Mutating a nanobody against ferrous iron transport protein A

This site asks a binder to handle several kinds of chemistry at close quarters. Nonpolar side chains on a helix lie beside a strand with backbone groups available for hydrogen bonding, and arginines and glutamates are scattered around both. A binding loop has to cover the oily surface without leaving charges or polar groups buried and unpaired.

The target is ferrous iron transport protein A from Planctomycetales, possibly a single domain of it: MSDIENPDQYTLDRLPVGATARVRAVQGDDAIAIRLLEMGILEGESIELVGAAPLGDPLEFRVQGYHLSLRKTEARRVVVEPDA

The starting binder is a 126-residue nanobody (VHH): QVQLVESGGGLVQPGGSLRLSCAASGSIYSDNIMGWYRQAPGKQRELVAHIDSGGSADYADSVKGRFTISRDNAKNTVYLQMNSLKPEDTAVYYCNEYADPFPDDPDGFSILLVSWGQGTQVTVSS

Folding the sequences together gives this model.
Amino acid sequence: MSDIENPDQYTLDRLPVGATARVRAVQGDDAIAIRLLEMGILEGESIELVGAAPLGDPLEFRVQGYHLSLRKTEARRVVVEPDA
Amino acid sequence: QVQLVESGGGLVQPGGSLRLSCAASGSIYSDNIMGWYRQAPGKQRELVAHIDSGGSADYADSVKGRFTISRDNAKNTVYLQMNSLKPEDTAVYYCNEYADPFPDDPDGFSILLVSWGQGTQVTVSS
């Protein structure tokens, strides 16, 4: 990393369809953040963007062997490190 | 986790009819939306019809007037009646469910469990 008190945060909403990433953090301490953690979106977990949900706005992810639908605003809460 | 099993697909002549069924078992949520999607070779999966727990249904324009979605909540089963079938209806048809694991939450529907069946082939051919 460069001299990097300026890290760009890569959030889950930016992941290309079919790509995987590692969860680094869930931002915030509100009810949404707690629910994301309760659904298994935890540091070190692998997560894949499967595609857009059929109802339009939400994105569909695979995590811990199951699928979750998240709106882009919730997906922005999740800091990730893209794989490879 | 809910398990979804589709049945009723097959080969049918143009103008014919089929009825698809999707039985849900396992961890059943009462506040859900169930639906049918289809995917033809080389194309993206597209919505055909969906129905909420109260029985409110919505359809893709391409099937409106020909297909009817219904559900039997006592049997945890959703149906798709397909009439006046056309060759362009040929696809694998998938059942799905969106379930809200946080039903009394004012932020409801922001985080949904998503389940898909394995699909059933519908082929409309002379």

Residues are numbered sequentially along each chain, not by an antibody scheme. All structures and binding outcomes here are computed predictions, and none comes from an experiment.

The starting nanobody engages mainly through CDR3. Its Pro101, Phe102, Asp105 and Ile111 meet the target helix that carries Arg35, Leu36 and Met39, while its residues 112 to 114 run along the target strand from Tyr66 to Ser69. Each mutant is compared with the parent sequence, meaning the best design up to that point. All mutations are in the binder.

Mutant 1. With F102R, D105N and I111K together, the modelled interaction gets much weaker, and no reliable pose emerges. In the parent sequence, Phe102 lies against the target's Arg35 and Met39, Asp105 forms a salt bridge with Arg35, and Ile111 contacts Arg35, Leu36 and Leu70. Removing an acid and adding positive charges near that arginine is plausibly unfavorable, though no single mutation can be blamed. The mutant is discarded.

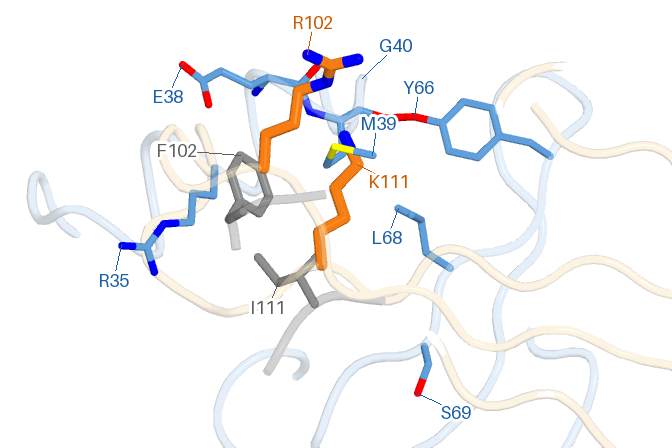
I111K and F102R overlaid on the parent pose near target Arg35, Met39 and Leu68, with old side chains gray, new ones orange and target residues blue. Each close-up shows one of several predicted models, with close polar atoms joined by dashes; the discussion ignores those that don't recur across predictions.

Mutant 2. I111Y is predicted to bind far more weakly and is dropped. The binder's Ile111 sits among the target's Leu36, Leu70 and Arg35, whereas the tyrosine version has no dependable pose. A broad ring with a polar tip probably does not fit a space that suits a compact aliphatic side chain.

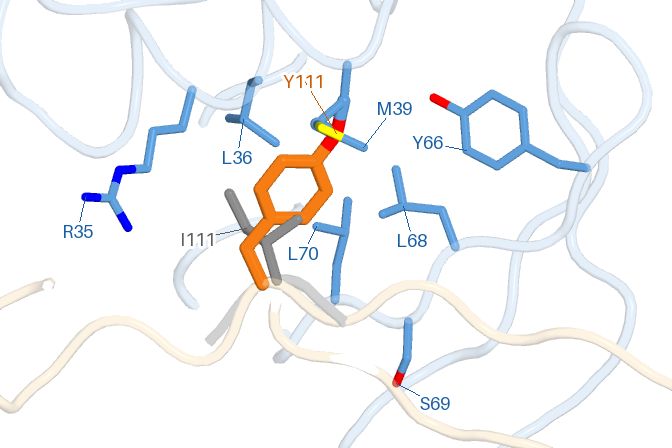
I111Y with target Arg35, Leu36 and Leu70.

Mutant 3. L113I makes the modelled interaction stronger. The binder's Leu113 touches target Met39, Tyr66 and Leu68, while isoleucine keeps only Met39, so the contacts do not explain the gain. One possibility is that a β-branched residue favors the extended backbone needed alongside the target strand. This mutant becomes the parent sequence.

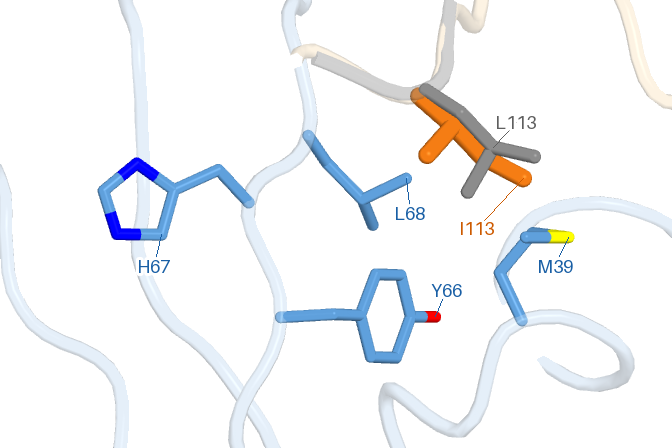
L113I with target Met39, Tyr66, His67 and Leu68.

Mutant 4. Y98E, D105T and P106N greatly weaken predicted binding and leave the pose uncertain. The binder gives up the Tyr98 ring that rests on target Ser69, and the Asp105 charge that pairs with target Arg35. Its Pro106 has no steady contact but may stiffen the loop. These effects cannot be separated, and the parent sequence stays.

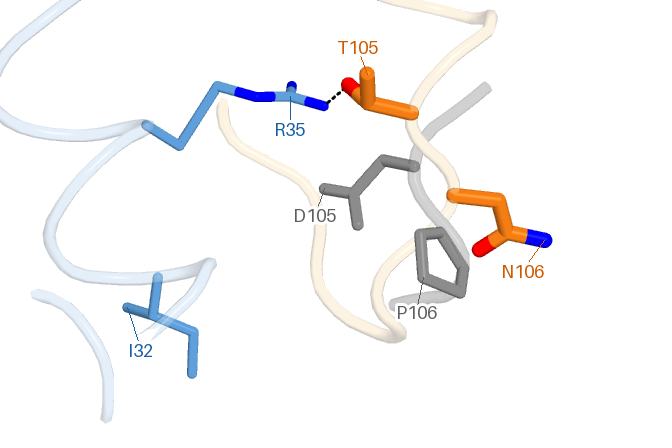
D105T and P106N with target Ile32 and Arg35.

Mutant 5. The combination P106G, D107G and L112G is expected to bind much more weakly, with no trustworthy placement on the target. The binder's Pro106 and Asp107 make no lasting contact, and its Leu112 bonds to target Ser69 through the backbone, which glycine could also do in principle. The likelier cost is added flexibility, since a floppy loop loses more entropy on binding. None of these mutations is kept.

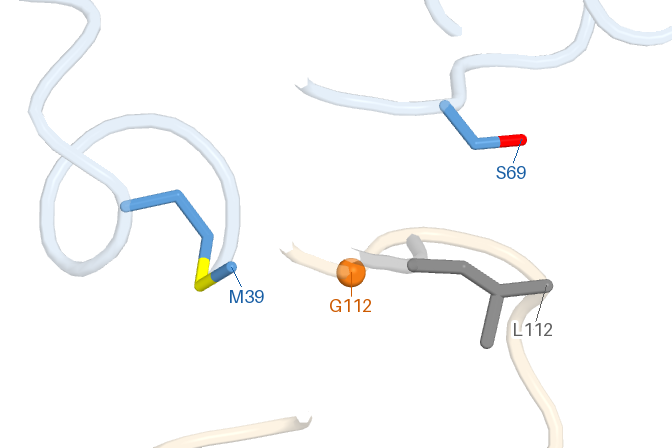
L112G with target Met39 and Ser69.

Mutant 6. L112K leaves the modelled interaction essentially unchanged. Leucine and lysine make the same backbone hydrogen bond with target Ser69, and neither side chain packs against the target. That would explain why a charge is tolerated at this position. With no clear gain, the parent sequence is retained.

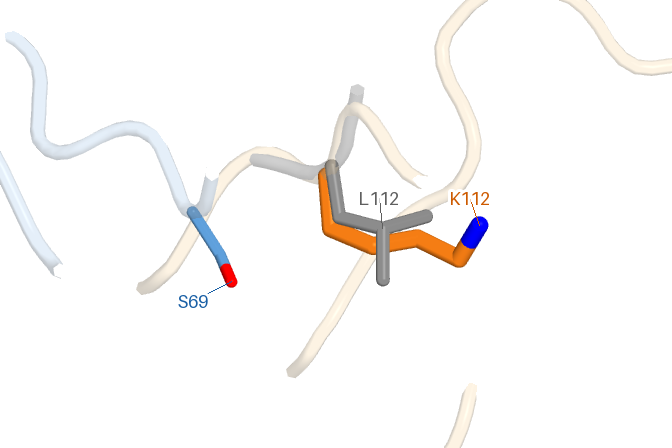
L112K with target Ser69.

Mutant 7. Predicted binding weakens with P106R, D107L and S110G. The binder's Arg106, like the proline before it, has no steady partner, while Leu107 reaches target Ala31. Gly110 replaces the serine's packing on target Glu74 with a backbone hydrogen bond, and the binder's Ile111 now touches Glu74 too. The new contacts may fail to offset a looser loop, but the cause is unresolved. The mutant is set aside.

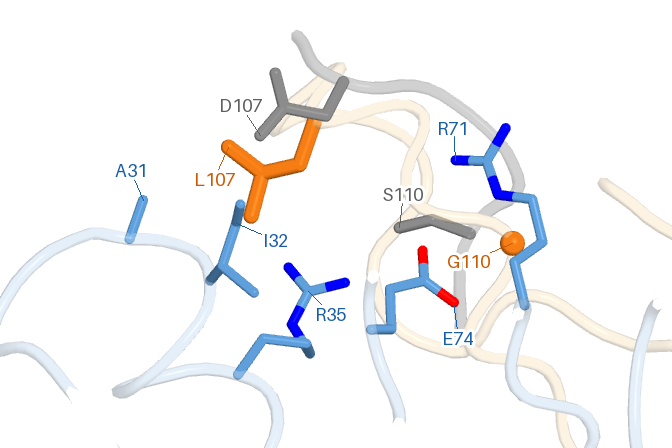
S110G and D107L with target Ala31, Arg71 and Glu74.

Mutant 8. F102Y, F109L and V114A yield a far weaker modelled interaction and no credible pose. The first adds a hydroxyl to a ring lying on target Arg35 and Met39, and the second replaces a ring that only grazes target Arg71. The third trims a valine that contacts target Glu60, His67, Leu68 and Ser69 and pairs with the His67 backbone. Lost packing along the strand is a reasonable suspect, though untested alone. The parent sequence stands.

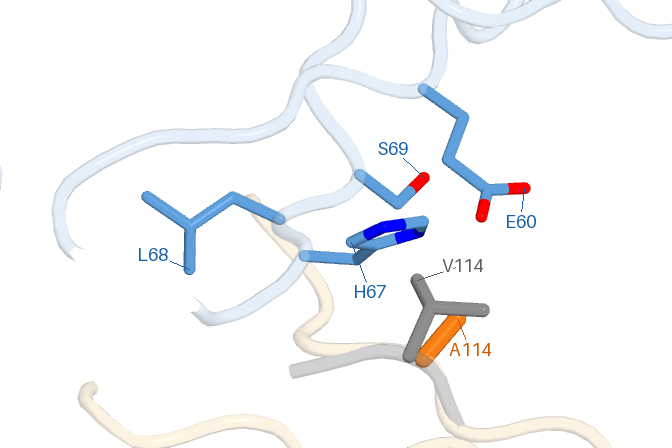
V114A overlaid on the parent pose with target Glu60, His67, Leu68 and Ser69.

Mutant 9. F109V is predicted to bind more weakly. Where the binder's Phe109 brushes target Arg71, valine lies against target Arg35. The binder's Ser110 also gains a backbone hydrogen bond to target Glu74, and its Ile111 gains packing there. This suggests a local shift of the loop, but the added contacts do not account for the loss. The mutation is not adopted here.

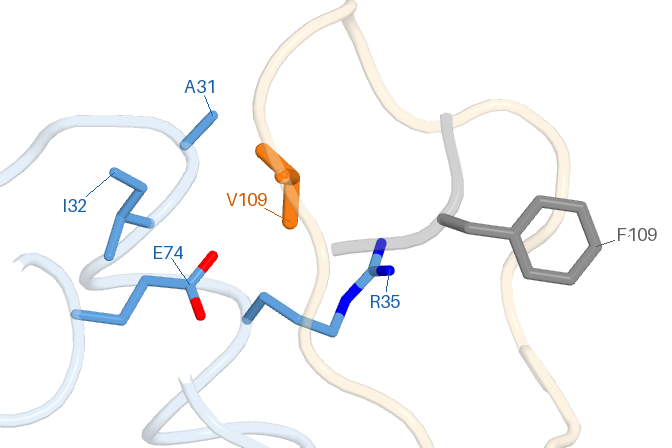
F109V, with the old binder overlaid on the new pose, near target Ala31, Ile32, Arg35 and Glu74.

Mutant 10. With D100N, G108E and L112K, the modelled interaction gets stronger. The binder's positions 100 and 108 have no steady target contact before or after, and Lys112 preserves the backbone bond to target Ser69. Nearby, the binder's Ser110 gains a backbone hydrogen bond to target Glu74, and its Phe109 now rests on target Ala31 and Ile32. L112K alone was neutral, so the gain seems to need at least one of the other mutations, perhaps through loop shape. All three enter the parent sequence.

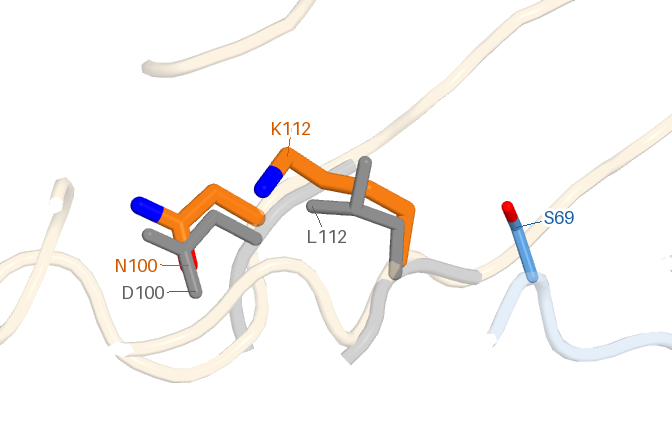
L112K and D100N with target Ser69.

Mutant 11. F109D, S110D and K112Y sharply reduce predicted binding, and the complex has no settled pose. An aspartate replaces the ring covering target Ala31 and Ile32. Another replaces the binder's Ser110, which touches target Arg71 and hydrogen bonds to Glu74, so repulsion from that glutamate is plausible. Tyr112 adds bulk at the backbone link to target Ser69. The share of each is unknown, and the mutant is discarded.

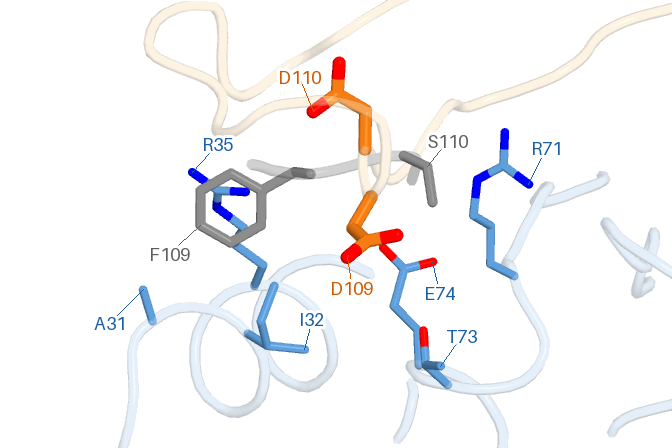
S110D and F109D with target Ala31, Ile32, Arg71 and Glu74.

Mutant 12. I111K on its own is predicted to bind much more weakly, again without a reliable pose. In place of isoleucine, lysine would bring a positive charge against the target's Leu36 and Leu70 and close to its Arg35. Desolvation and repulsion probably both count against it. This mutation could by itself have accounted for the result of mutant 1. Ile111 stays.

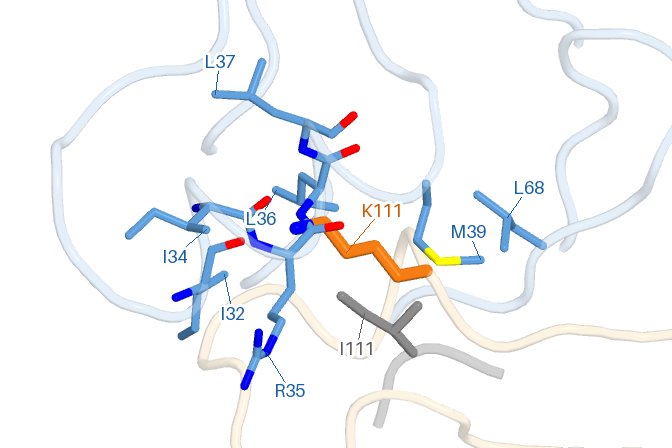
I111K overlaid on the parent pose with target Arg35, Leu36, Met39 and Leu68.

Mutant 13. I28T makes no appreciable difference to predicted binding. This CDR1 position has no steady contact with the target as either isoleucine or threonine, so the added polarity presumably goes unnoticed at the interface. The parent sequence is unchanged.

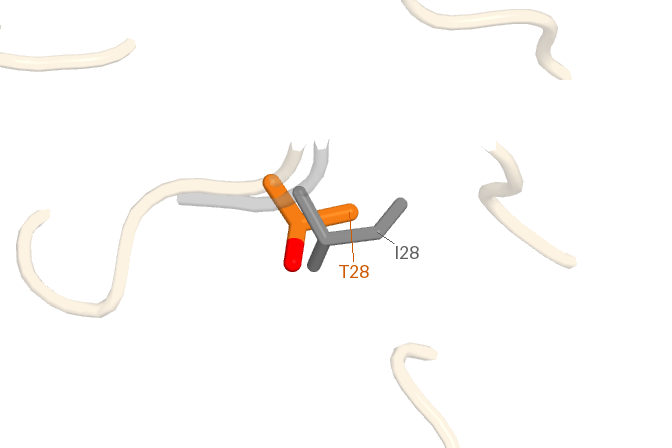
I28T, with no target residue close enough to be drawn.

Mutant 14. The modelled interaction becomes much weaker with Y98L, D105F and K112Q. The binder's Leu98 loses the contact that tyrosine makes with target Ser69. Phe105 can lie against target Arg35 but cannot form the aspartate's salt bridge. Gln112 keeps the backbone bond to Ser69, which makes the other mutations the likelier causes, although neither is isolated. The mutant is dropped.

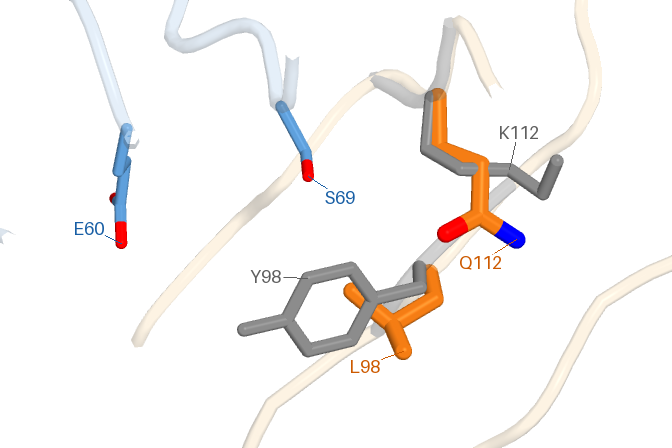
K112Q and Y98L with target Glu60 and Ser69.

Mutant 15. F109V, made in the current parent sequence, is predicted to bind more tightly. The binder's Phe109 contacts target Ala31 and Ile32, and valine retains only Ala31. The same mutation weakened the modelled interaction in mutant 9, where valine met target Arg35 instead. The mutations from mutant 10 may have repositioned the loop so that a smaller side chain fits better, though the contacts alone do not show why. Val109 is carried forward.

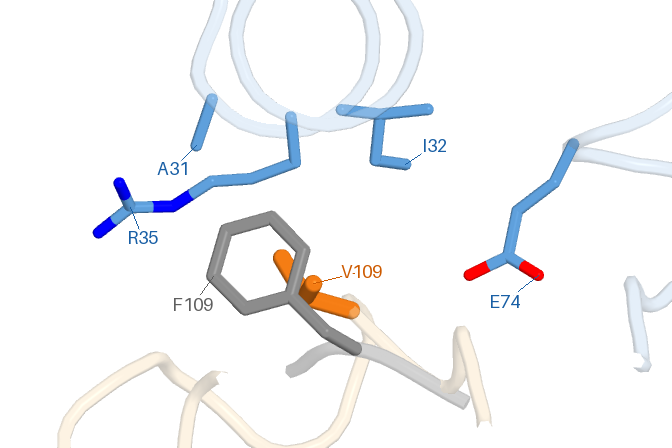
F109V with target Ala31, Ile32, Arg35 and Glu74.

Mutant 16. P101V causes a large drop in predicted binding, and no dependable pose remains. The binder's Pro101 rests on target Met39. Valine is similar in size and also nonpolar, so the loss probably reflects the proline ring's particular shape or its restraint on the backbone. Proline is kept.

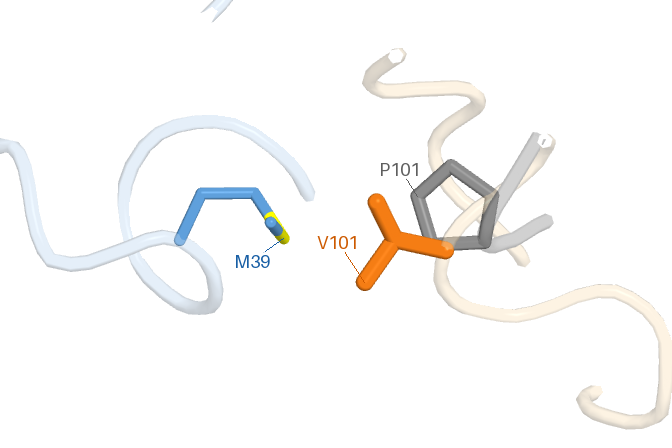
P101V overlaid on the parent pose with target Met39.

Mutant 17. I111V is expected to bind far more weakly. Shorter by a methylene, valine still touches target Leu70 but no longer reaches Arg35 or Leu36. Elsewhere, the binder's Phe102 picks up target Glu38 and its Asp105 packs against Arg35, while its Tyr98 leaves target Ser69. Taken with the tyrosine and lysine mutants, this suggests a space that needs a nonpolar side chain of closely matched size. The parent sequence holds.

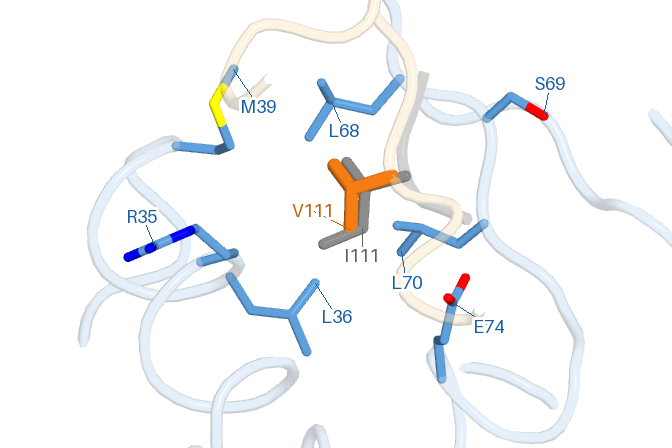
I111V with target Arg35, Leu36 and Leu70.

Mutant 18. I113S makes the modelled interaction much weaker. The binder's Ile113 lies against target Met39, whereas serine loses that contact and only skims target His67. Leucine and isoleucine both reach the methionine, so a small polar residue probably leaves that nonpolar surface poorly covered. The mutation is not kept.

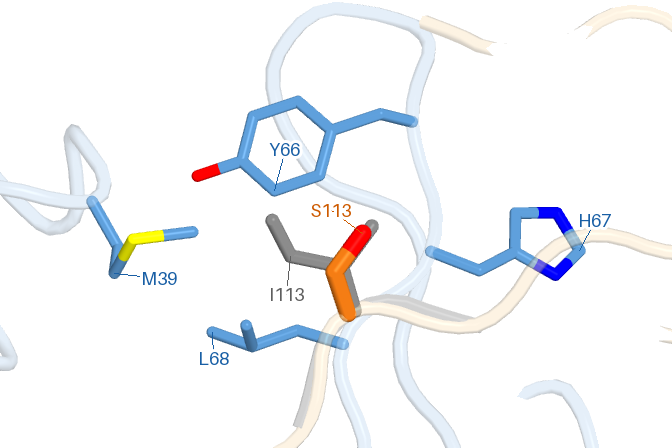
I113S with target Met39, Tyr66, His67 and Leu68.

The best design overall is mutant 15, carrying D100N, G108E, F109V, L112K and L113I. It is predicted to bind far more tightly than the starting nanobody, and its interface is modelled with confidence.

Final sequence: QVQLVESGGGLVQPGGSLRLSCAASGSIYSDNIMGWYRQAPGKQRELVAHIDSGGSADYADSVKGRFTISRDNAKNTVYLQMNSLKPEDTAVYYCNEYANPFPDDPDEVSIKIVSWGQGTQVTVSS

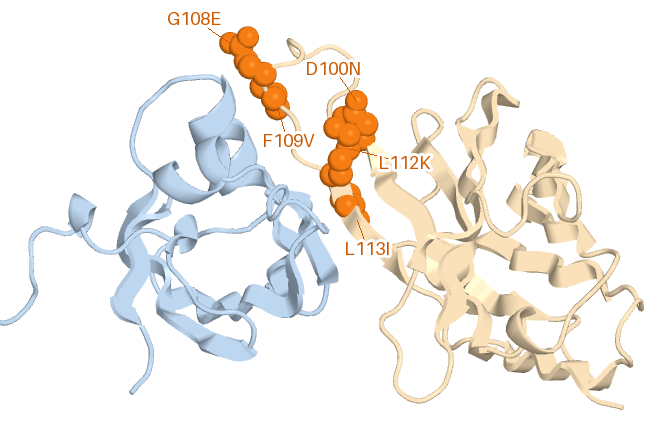
The final complex, with the target pale blue, the binder pale orange and side chains that differ from the start shown as orange spheres.

For this target, the predictions favor a CDR3 that fits nonpolar side chains against the helix while pairing its backbone with the strand. Single mutations give the clearest guidance. Binder position 111 is best as isoleucine against target Arg35, Leu36 and Leu70, while Pro101 and Ile113 cover target Met39. Position 112 bonds to target Ser69 through its backbone and accepts leucine or lysine. At 109, valine beside target Ala31 is favored only in the loop that also carries Asn100, Glu108 and Lys112.

Other favored binder residues rest on weaker evidence, having been changed only in combination or not at all. These are aromatic Tyr98 on target Ser69, Phe102 on Arg35 and Met39, acidic Asp105 paired with Arg35, and small polar Ser110 bonded to Arg71 and Glu74. Val114 packs along the target strand and pairs with its His67, and framework Trp116 hydrogen bonds to target Glu60.

The predictions argue against charge, aromatic bulk or a shorter side chain at binder position 111, a small polar residue at 113, and valine in place of Pro101. More tentatively, they disfavor added glycines in the loop and loss of the acid facing target Arg35. Extra contacts alone are no guide to tighter predicted binding.